# An antibody Fv against a Bradyrhizobium DUF3253 protein

The starting design is an antibody Fv with no dependable predicted placement on its target, a DUF3253 domain-containing protein from Bradyrhizobium. All structures and outcomes here come from computational predictions of the interface, not from measurements.

Target: MKNPSPGMRRALRQAQLYGHLLVRNDRLYYPGGNHPICSVQVAREMVRSGWLRSQGGEYEITPEGQFAAETELSR

Starting design: VH: QVQLVQSGAEVKKPGASVKVSCKASGYTFTHYLINWVRQAPGQGLEWMGDIIFNASNPQYDKKFQGRVTMTRDTSISTAYMELSRLRSDDTAVYYCARDPLYVDDDETDIVWGQGTTVTVSS VL: DIQMTQSPSFLSASVGDRVTITCRASQGISDELAWYQQKPEKAPKRLIYAADTLDSGVPSRFSGSGSGTEFTLTISSLQPEDFATYYCQQDYNYPLTFGQGTKLEIK

The two are predicted to dock like this:
């Protein structure tokens, strides 16, 4: 149980925007993108946290991931 | 062409507050994450926190917990960082930096403000 | 918090030299590492993100490598404009943390 890192928040927002992220060379990309969003290792951590799910060689954001990406850290 | 223009230098006494502004010009319709980073004289870079401009969702380094507030006014494309109960070791240059939420060939660059010098002296 | 330790803290080199700066993280950060260049009285400029990806407009003499805990920034042929302080920065966990910096001076 934790908040996503800055890199994870960016990846989750990209997944939310584009619906899914693609895997290429062990990294995630938005469709048509040339710059890596995160590594597959980081994506698997987000899957373990319930924020992404793996589907057909791609990754999608879950409702939990959308909430986690937008949650403010408590004081 | 995107620029971030910060408010001018401030001289403050211990115990006061400072509010630094960071206004975007040249573009007003992109999603972005605003970081605040400071640098004491002769020292390295220190991350203070960030806020997602369209979601108003700040994250703070715990060392500033209770003293820092990061806000934004989307109507004038401006982000703010307020630091209260100032101490002499808060003397630093304060930077805002825009990090795009989208990653593509045209939008990967971070844009930095020019910095705002805050001097806290008794 | 993840501590980022750079080495060396100071580096003196000649134009044309191959320069390597290292950055070590106190725990694994995968490839979530950026390199910044800062010249005196100027804001930092990001050179590299995701450990090895050059930002647009950054000269190809700059390269990055590494994953996990050990990362390097390499300048393949040092130019006069490369005098600066270099920082690594992780964004794997909050809070974001920077290395202490490596000041690169010309001989």
């Amino acid at each position: 149980m934790k908040n996503p890192s800055p890199g994870m928040r960016r990846a989750l927002r990209q997944a939310q925007l584009y619906g899914h992220l693609l895997v290429r060379n062990d990294r995630l990309y938005y469709p048509g993108g040339n710059h890596p969003i995160c590594s597959v290792q980081v994506a698997r951590e987000m899957v373990r946290s319930g924020w992404l799910r793996s589907q057909g060689g791609e990754y999608e954001i879950t409702p939990e991931g959308q909430f986690a990406a937008e949650t403010e850290l408590s004081r | 062409q995107v620029q971030l223009v910060q408010s001018g230098a401030e001289v403050k006494k211990p115990g006061a507050s400072v509010k630094v502004s960071c206004k975007a010009s040249g573009y007003t319709f992109t999603h972005y994450l605003i970081n605040w980073v400071r640098q004491a004289p002769g020292q390295g870079l220190e991350w203070m926190g960030d806020i997602i401009f369209n979601a108003s969702n700040p994250q703070y380094d715990k060392k500033f917990q209770g003293r820092v507030t990061m806000t934004r006014d989307t109507s004038i494309s401006t982000a703010y960082m307020e630091l209260s109960r100032l101490r002499s070791d808060d003397t630093a240059v304060y930077y805002c930096a825009r990090d795009p939420l989208y990653v593509d060939d045209d939008e990967t660059d971070i844009v930095w403000g020019q910095g705002t010098t805050v001097t806290v002296s008794s | 918090d993840i501590q980022m330790t750079q080495s060396p803290s100071f580096l003196s080199a000649s134009v044309g030299d191959r320069v390597t700066i290292t950055c070590r993280a106190s725990q694994g950060i995968s490839d979530e590492l950026a390199w910044y260049q800062q010249k005196p009285e100027k804001a930092p400029k990001r050179l590299i993100y995701a450990a090895d990806t050059l930002d647009s407009g950054v000269p190809s003499r700059f390269s990055g490598s590494g994953s996990g805990t050990e990362f390097t920034l390499t300048i393949s042929s040092l130019q006069p404009e490369d005098f600066a302080t270099y920082y690594c920065q992780q964004d794997y966990n909050y809070p974001l943390t920077f290395g202490q910096g490596t000041k690169l001076e010309i001989k």

Numbering is sequential along each chain. Binder residues are marked heavy or light; unmarked residues are the target's. Each variant is built on, and compared with, the best design so far, the incumbent.

## Variant 1

What do light S30N, D31R and E32D in CDR-L1 do together with framework light Y49L, given no established contacts?

Result: The variant ranks lower. Its placement stays uncertain, so contacts cannot say why.

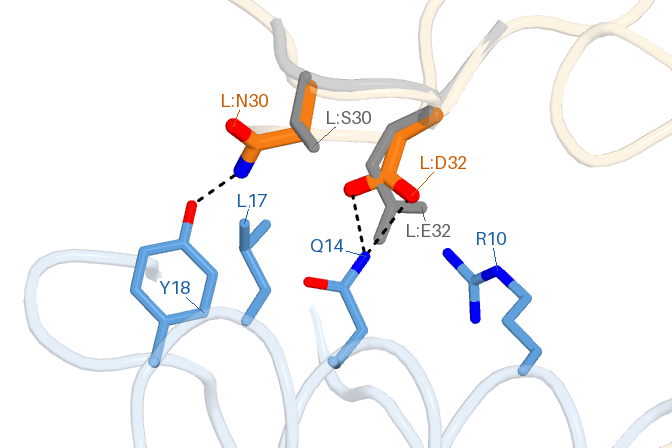
Light S30N and E32D near target R10, Q14, L17 and Y18, with the old binder laid onto the new pose, old side chains gray, new ones orange and target residues blue. These views use one predicted model apiece and draw its polar contacts as dashes; the description keeps to bonds found in a majority of the models.

## Variant 2

How do heavy Q59F, heavy Y102H and light Y49R fare, again with no known partners?

Result: They rank lower, and no reliable pose emerges.

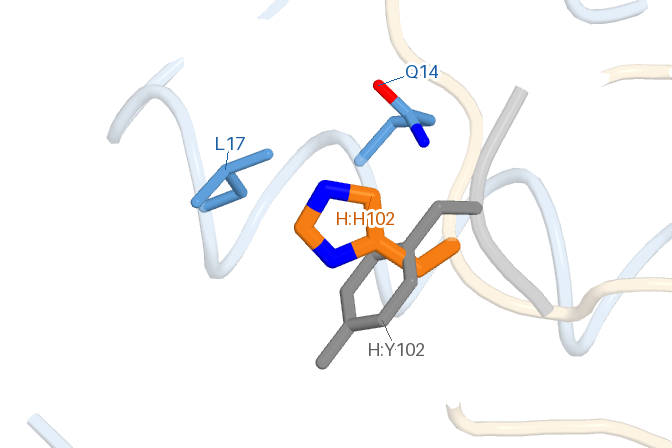
Heavy Y102H near target Q14 and L17, with the old binder overlaid on the new pose.

## Variant 3

What follows from heavy V103E with light D31N and D52S in the unplaced binder?

Result: This set ranks lower and leaves the pose unresolved.

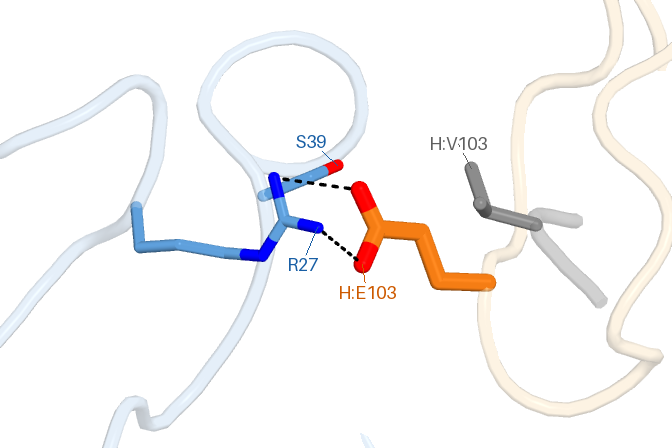
Heavy V103E near target R27 and S39, with the old binder overlaid on the new pose.

## Variant 4

What about heavy Y102F, heavy D105H and light Y92L, also without defined contacts?

Result: The ranking is lower, with no trustworthy interface to interpret.

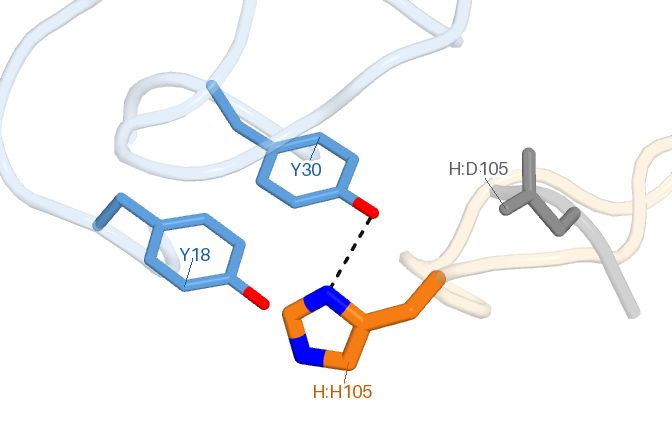
Heavy D105H near target Y18 and Y30, with the old binder overlaid on the new pose.

## Variant 5

How does the unplaced binder respond to heavy Y102I and D104T with light D31T and N93D?

Result: It ranks higher and becomes the incumbent. Heavy I102 rests against R13, and light T31 hydrogen-bonds to R27. Heavy T104 grazes Y30 and H35, as light D93 does K2. No single substitution can be credited.

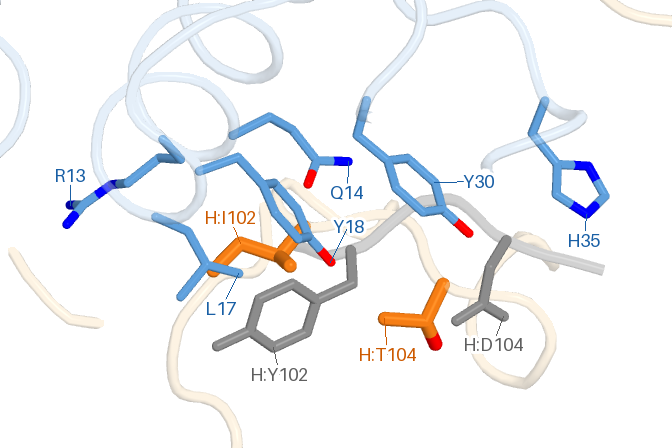
Heavy Y102I and D104T near target R13, L17, Y30 and H35.

## Variant 6

Heavy N57 in CDR-H2 lies against E72. What does heavy N57V do?

Result: Valine ranks higher and is kept, although it has no steady target partner. Heavy H31 gains contact with R13 while heavy L33 loses P6, shifts that do not clearly explain the gain.

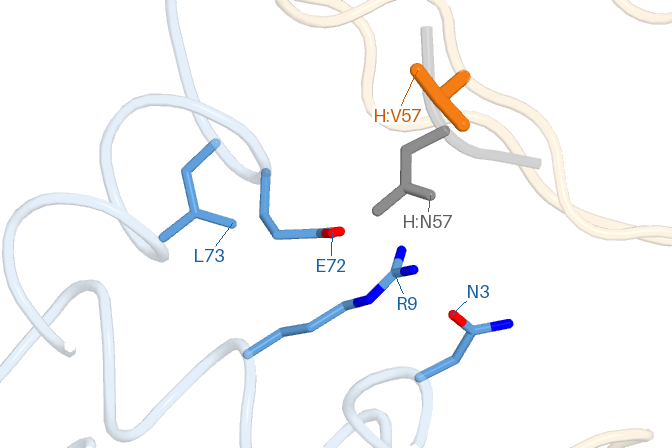
Heavy N57V near target N3, R9, E72 and L73.

## Variant 7

Heavy I102 in CDR-H3 touches R13 and L17 on a target helix. How does heavy I102R fare?

Result: It ranks lower. Arginine keeps L17 but loses R13, and light T31 no longer packs against R27. A positive charge probably suits this arginine-rich helix poorly.

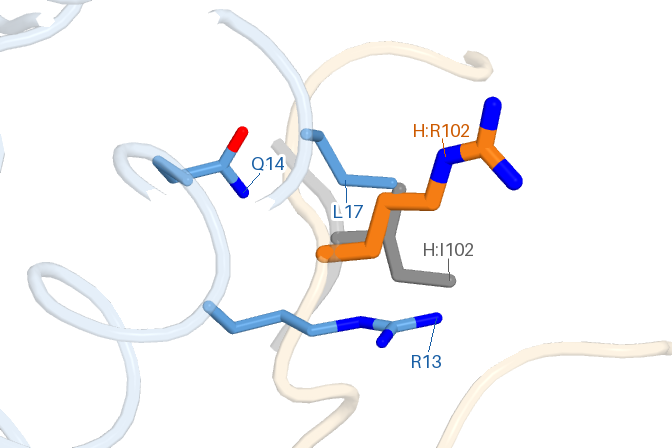
Heavy I102R near target R13, Q14 and L17.

## Variant 8

Light T53 in CDR-L2 sits against P36. What comes of light T53Y?

Result: The ranking is about level, so threonine stays. Tyrosine packs against H35 and P36 and hydrogen-bonds to H35 and the N34 backbone. Added contacts alone need not improve a design.

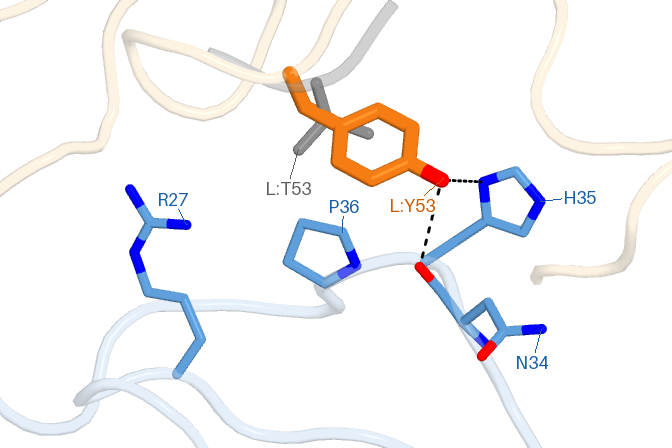
Light T53Y near target N34, H35 and P36.

## Variant 9

Heavy I52 in CDR-H2 leans on R9. What happens with heavy I52D?

Result: This variant ranks higher and takes over. Aspartate forms salt bridges with R9 and R13, while heavy L33 regains P6 and heavy L101 meets R13. Pairing with the arginines' charges likely serves better than nonpolar contact here.

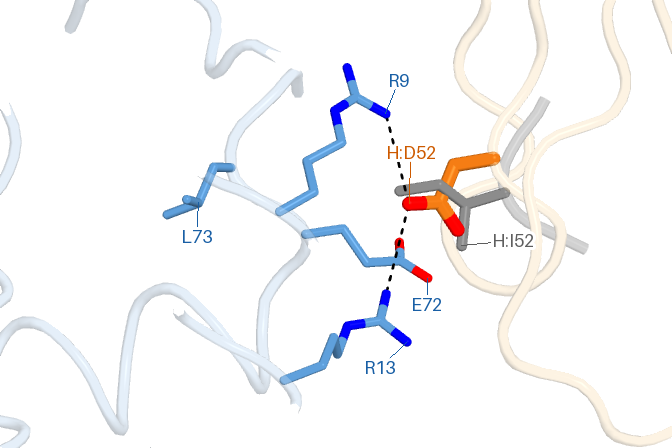
Heavy I52D near target R9 and R13.

## Variant 10

Heavy H31 hydrogen-bonds to R13. Heavy V103 touches H35, and the backbones of heavy V103 and D105 bond to Q14 and Y30, respectively. What do heavy H31N, V103L and D105E do?

Result: Together they rank higher, and all are carried forward. Those backbone bonds persist, heavy L103 settles against R10 and I37, and heavy N31 only brushes R13. Heavy E105 adds hydrogen bonds to Y30 and N34 and lies against G33. Longer CDR-H3 side chains may reach the target better, though no substitution is tested alone.

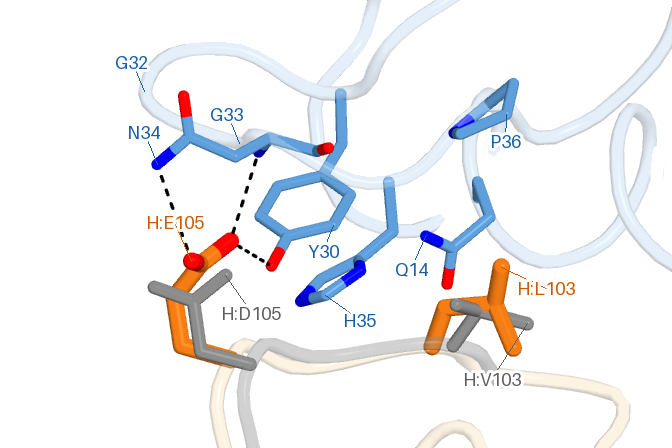
Heavy D105E and V103L near target Q14, Y30, G33 and N34.

## Variant 11

Heavy P100 grazes R10, and heavy L101 lies against R9, R10 and R13. Light E32 hydrogen-bonds to S39, light Y92 to Q41 and E45, and both touch V42. What follows from heavy P100S and L101F with light E32Y and Y92H?

Result: The design ranks far lower and adopts a different pose. Heavy F101 moves to R27 and P36–C38, light Y32 to R10, Q14 and I37, and light H92 to Y30. Heavy S100 has no stable partner. The bulkier rings may not fit the earlier arrangement, but the causes cannot be separated.

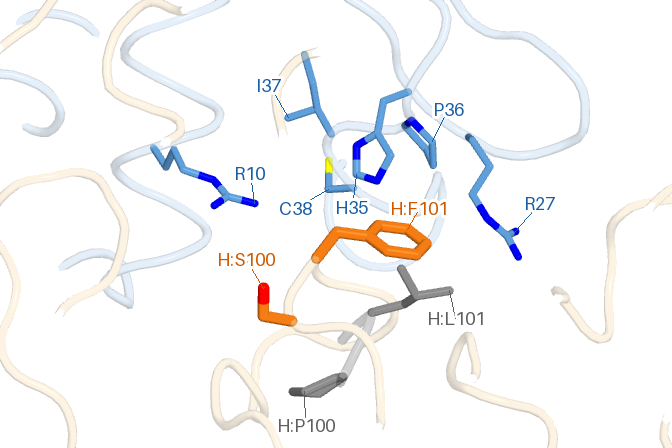
Heavy L101F and P100S near target R27, P36, I37 and C38, with the old binder overlaid on the new pose.

## Variant 12

With heavy L101 nestled among R9, R10 and R13, what does heavy L101Q do alone?

Result: It ranks far lower. Glutamine merely skims the helix, heavy L33 loses R9, heavy L103 loses I37, and heavy E105 loses a hydrogen bond to N34. Leucine probably anchors the loop against the nonpolar stems of the arginines, which a polar amide does poorly.

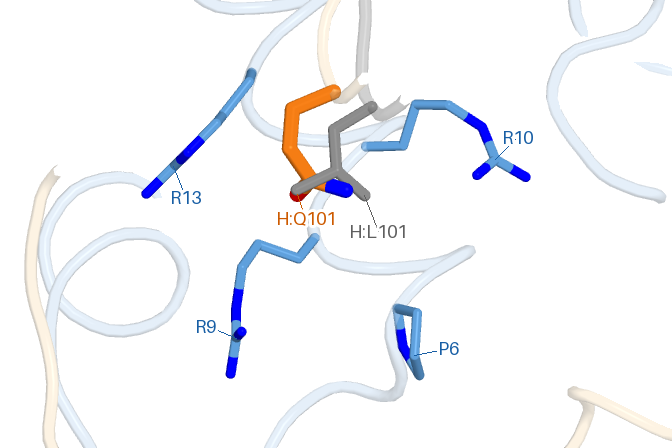
Heavy L101Q near target P6, R9, R10 and R13.

## Variant 13

Heavy A55 contacts E72 and L73. How does heavy A55S compare?

Result: The rank is essentially unchanged, and alanine remains. Serine keeps only E72, suggesting that this position's contact with L73 matters little.

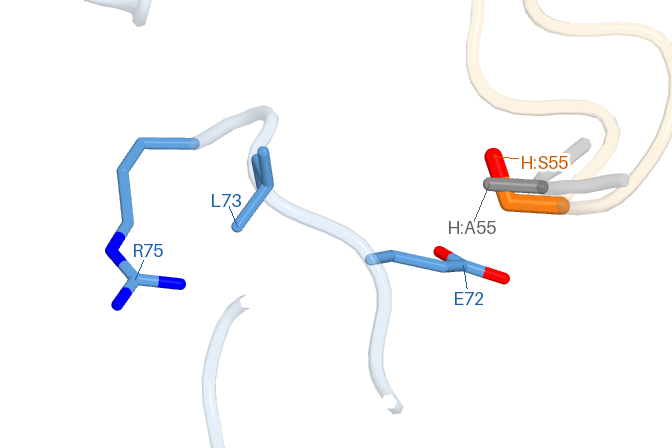
Heavy A55S near target E72, L73 and R75.

## Variant 14

Heavy L33 touches P6 and R9, heavy D52 pairs with R9 and R13, heavy L103 meets R10, Q14 and I37, and light Y92 engages Q41, V42 and E45. What of heavy L33V, D52L and L103V with light Y92L?

Result: The combination ranks far lower. Heavy V33 loses steady contact, heavy L52 touches R9 without salt bridges, and heavy V103 retains just its backbone bond to Q14. Light L92 instead bonds to S5 through its backbone. Lost charge pairing and lost packing plausibly both contribute.

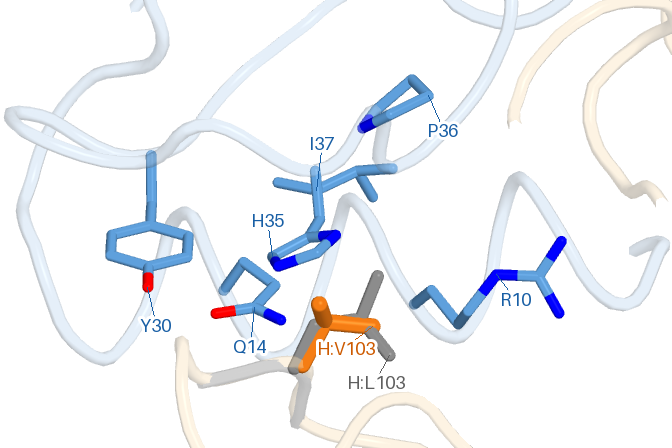
Heavy L103V near target R10, Q14 and I37.

## Variant 15

Heavy L33 rests on P6 and R9, light T31 brushes R27 and S39, and light Y49 hydrogen-bonds to H35 and touches P36. What do heavy L33Y, light T31Y and light Y49R bring?

Result: They rank lower, despite hydrogen bonds from heavy Y33 to R9 and light Y31 to D26. Light R49 bonds to the P36 backbone but sits near R10, where repulsion may outweigh the gains.

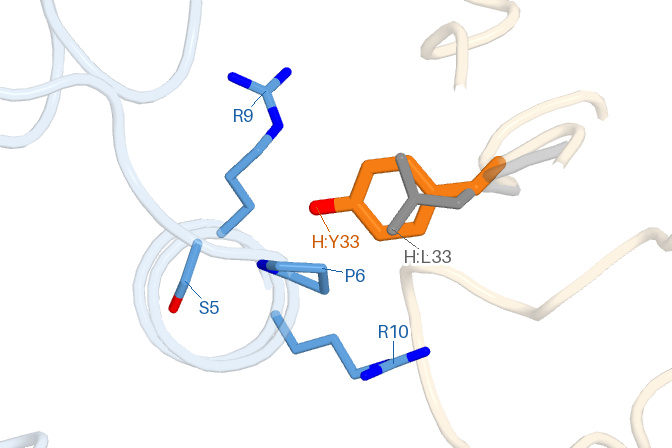
Heavy L33Y near target P6 and R9.

## Variant 16

Heavy T104 skims Y30 and H35, light A50 touches P36 and bonds through its backbone to R27, and light Y92 hydrogen-bonds to Q41 and E45. How do heavy T104L, light A50S and light Y92W fare?

Result: The variant ranks below the incumbent. Heavy L104 and light S50 make only glancing contact, and light W92 meets M8 and E45 without tyrosine's hydrogen bonds. Heavy D52 also loses its salt bridge to R9, and heavy Q59 releases N3. These polar losses may explain the drop.

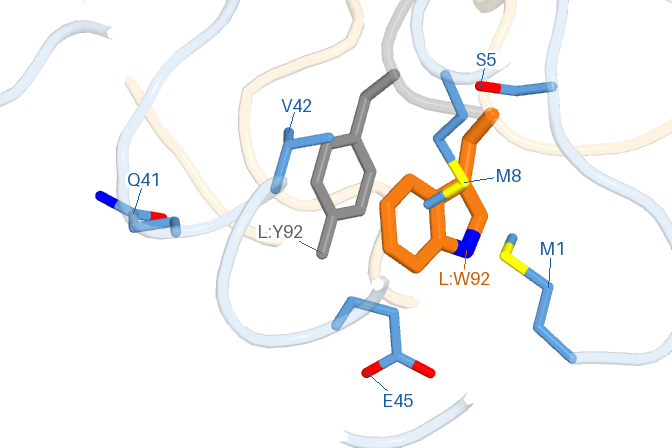
Light Y92W near target M8, Q41, V42 and E45.

## Variant 17

Heavy D99 grazes R10, heavy L103 lies against R10 and I37, and light D52 forms a salt bridge with R27. What happens with heavy D99E, heavy L103K and light D52Y?

Result: They rank lower. Heavy E99 gains a salt bridge to R10, but heavy K103 puts a positive charge beside that arginine. Light Y52 trades its salt bridge for hydrogen bonding and packing with R27. A poorer overall charge match is a plausible cause.

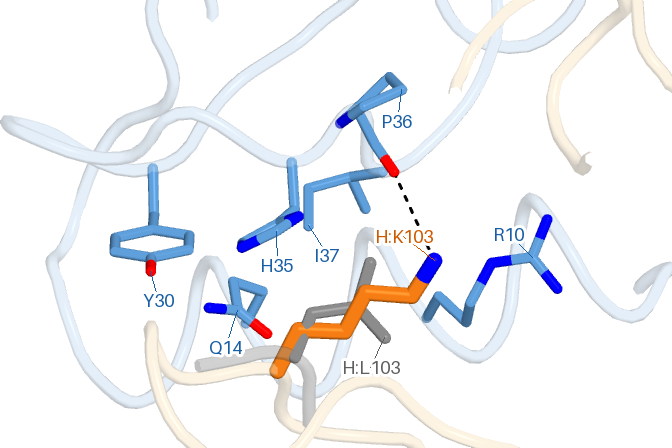
Heavy L103K near target R10, Q14, P36 and I37.

## The final design and what the target wants

Variant 10 is the overall best, ranking far higher than the start, with a confidently predicted interface. It carries heavy H31N, I52D, N57V, Y102I, V103L, D104T and D105E, plus light D31T and N93D.

Final design: VH: QVQLVQSGAEVKKPGASVKVSCKASGYTFTNYLINWVRQAPGQGLEWMGDIDFNASVPQYDKKFQGRVTMTRDTSISTAYMELSRLRSDDTAVYYCARDPLILTEDETDIVWGQGTTVTVSS VL: DIQMTQSPSFLSASVGDRVTITCRASQGISTELAWYQQKPEKAPKRLIYAADTLDSGVPSRFSGSGSGTEFTLTISSLQPEDFATYYCQQDYDYPLTFGQGTKLEIK

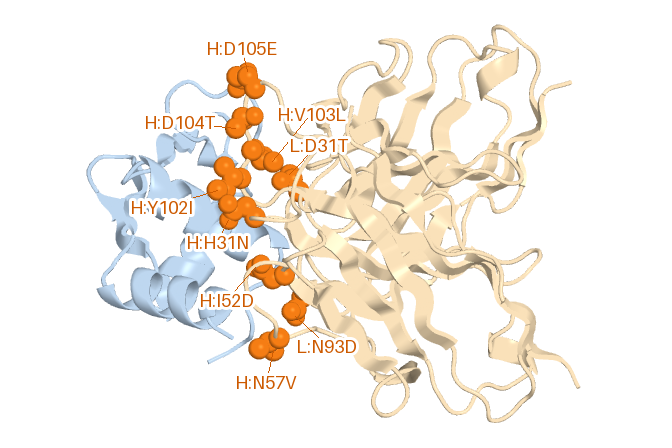
The final complex, with the target pale blue, the binder pale orange and side chains that differ from the start as orange spheres.

The predictions favor meeting target R9, R10 and R13 with both acidic and nonpolar side chains. Single substitutions support aspartate over isoleucine at heavy 52, leucine over glutamine at heavy 101 and isoleucine over arginine at heavy 102. Heavy L33, heavy L103 and light D91 complete this patch. Valine is also favored at heavy 57, which touches R75 in the final model.

Around that core, the modelled interface uses heavy E105 to hydrogen-bond with Y30 and N34, light Y49 with H35, light E32 with S39, and light Y92 with Q41 and E45, while light D52 pairs with R27. These acids and tyrosines appear worth keeping, though they change only in combinations.

The predictions disfavor a polar amide at heavy 101 and added positive charge near the target's arginines. Extra contacts at light 53 and a hydroxyl at heavy 55 bring no clear computed benefit.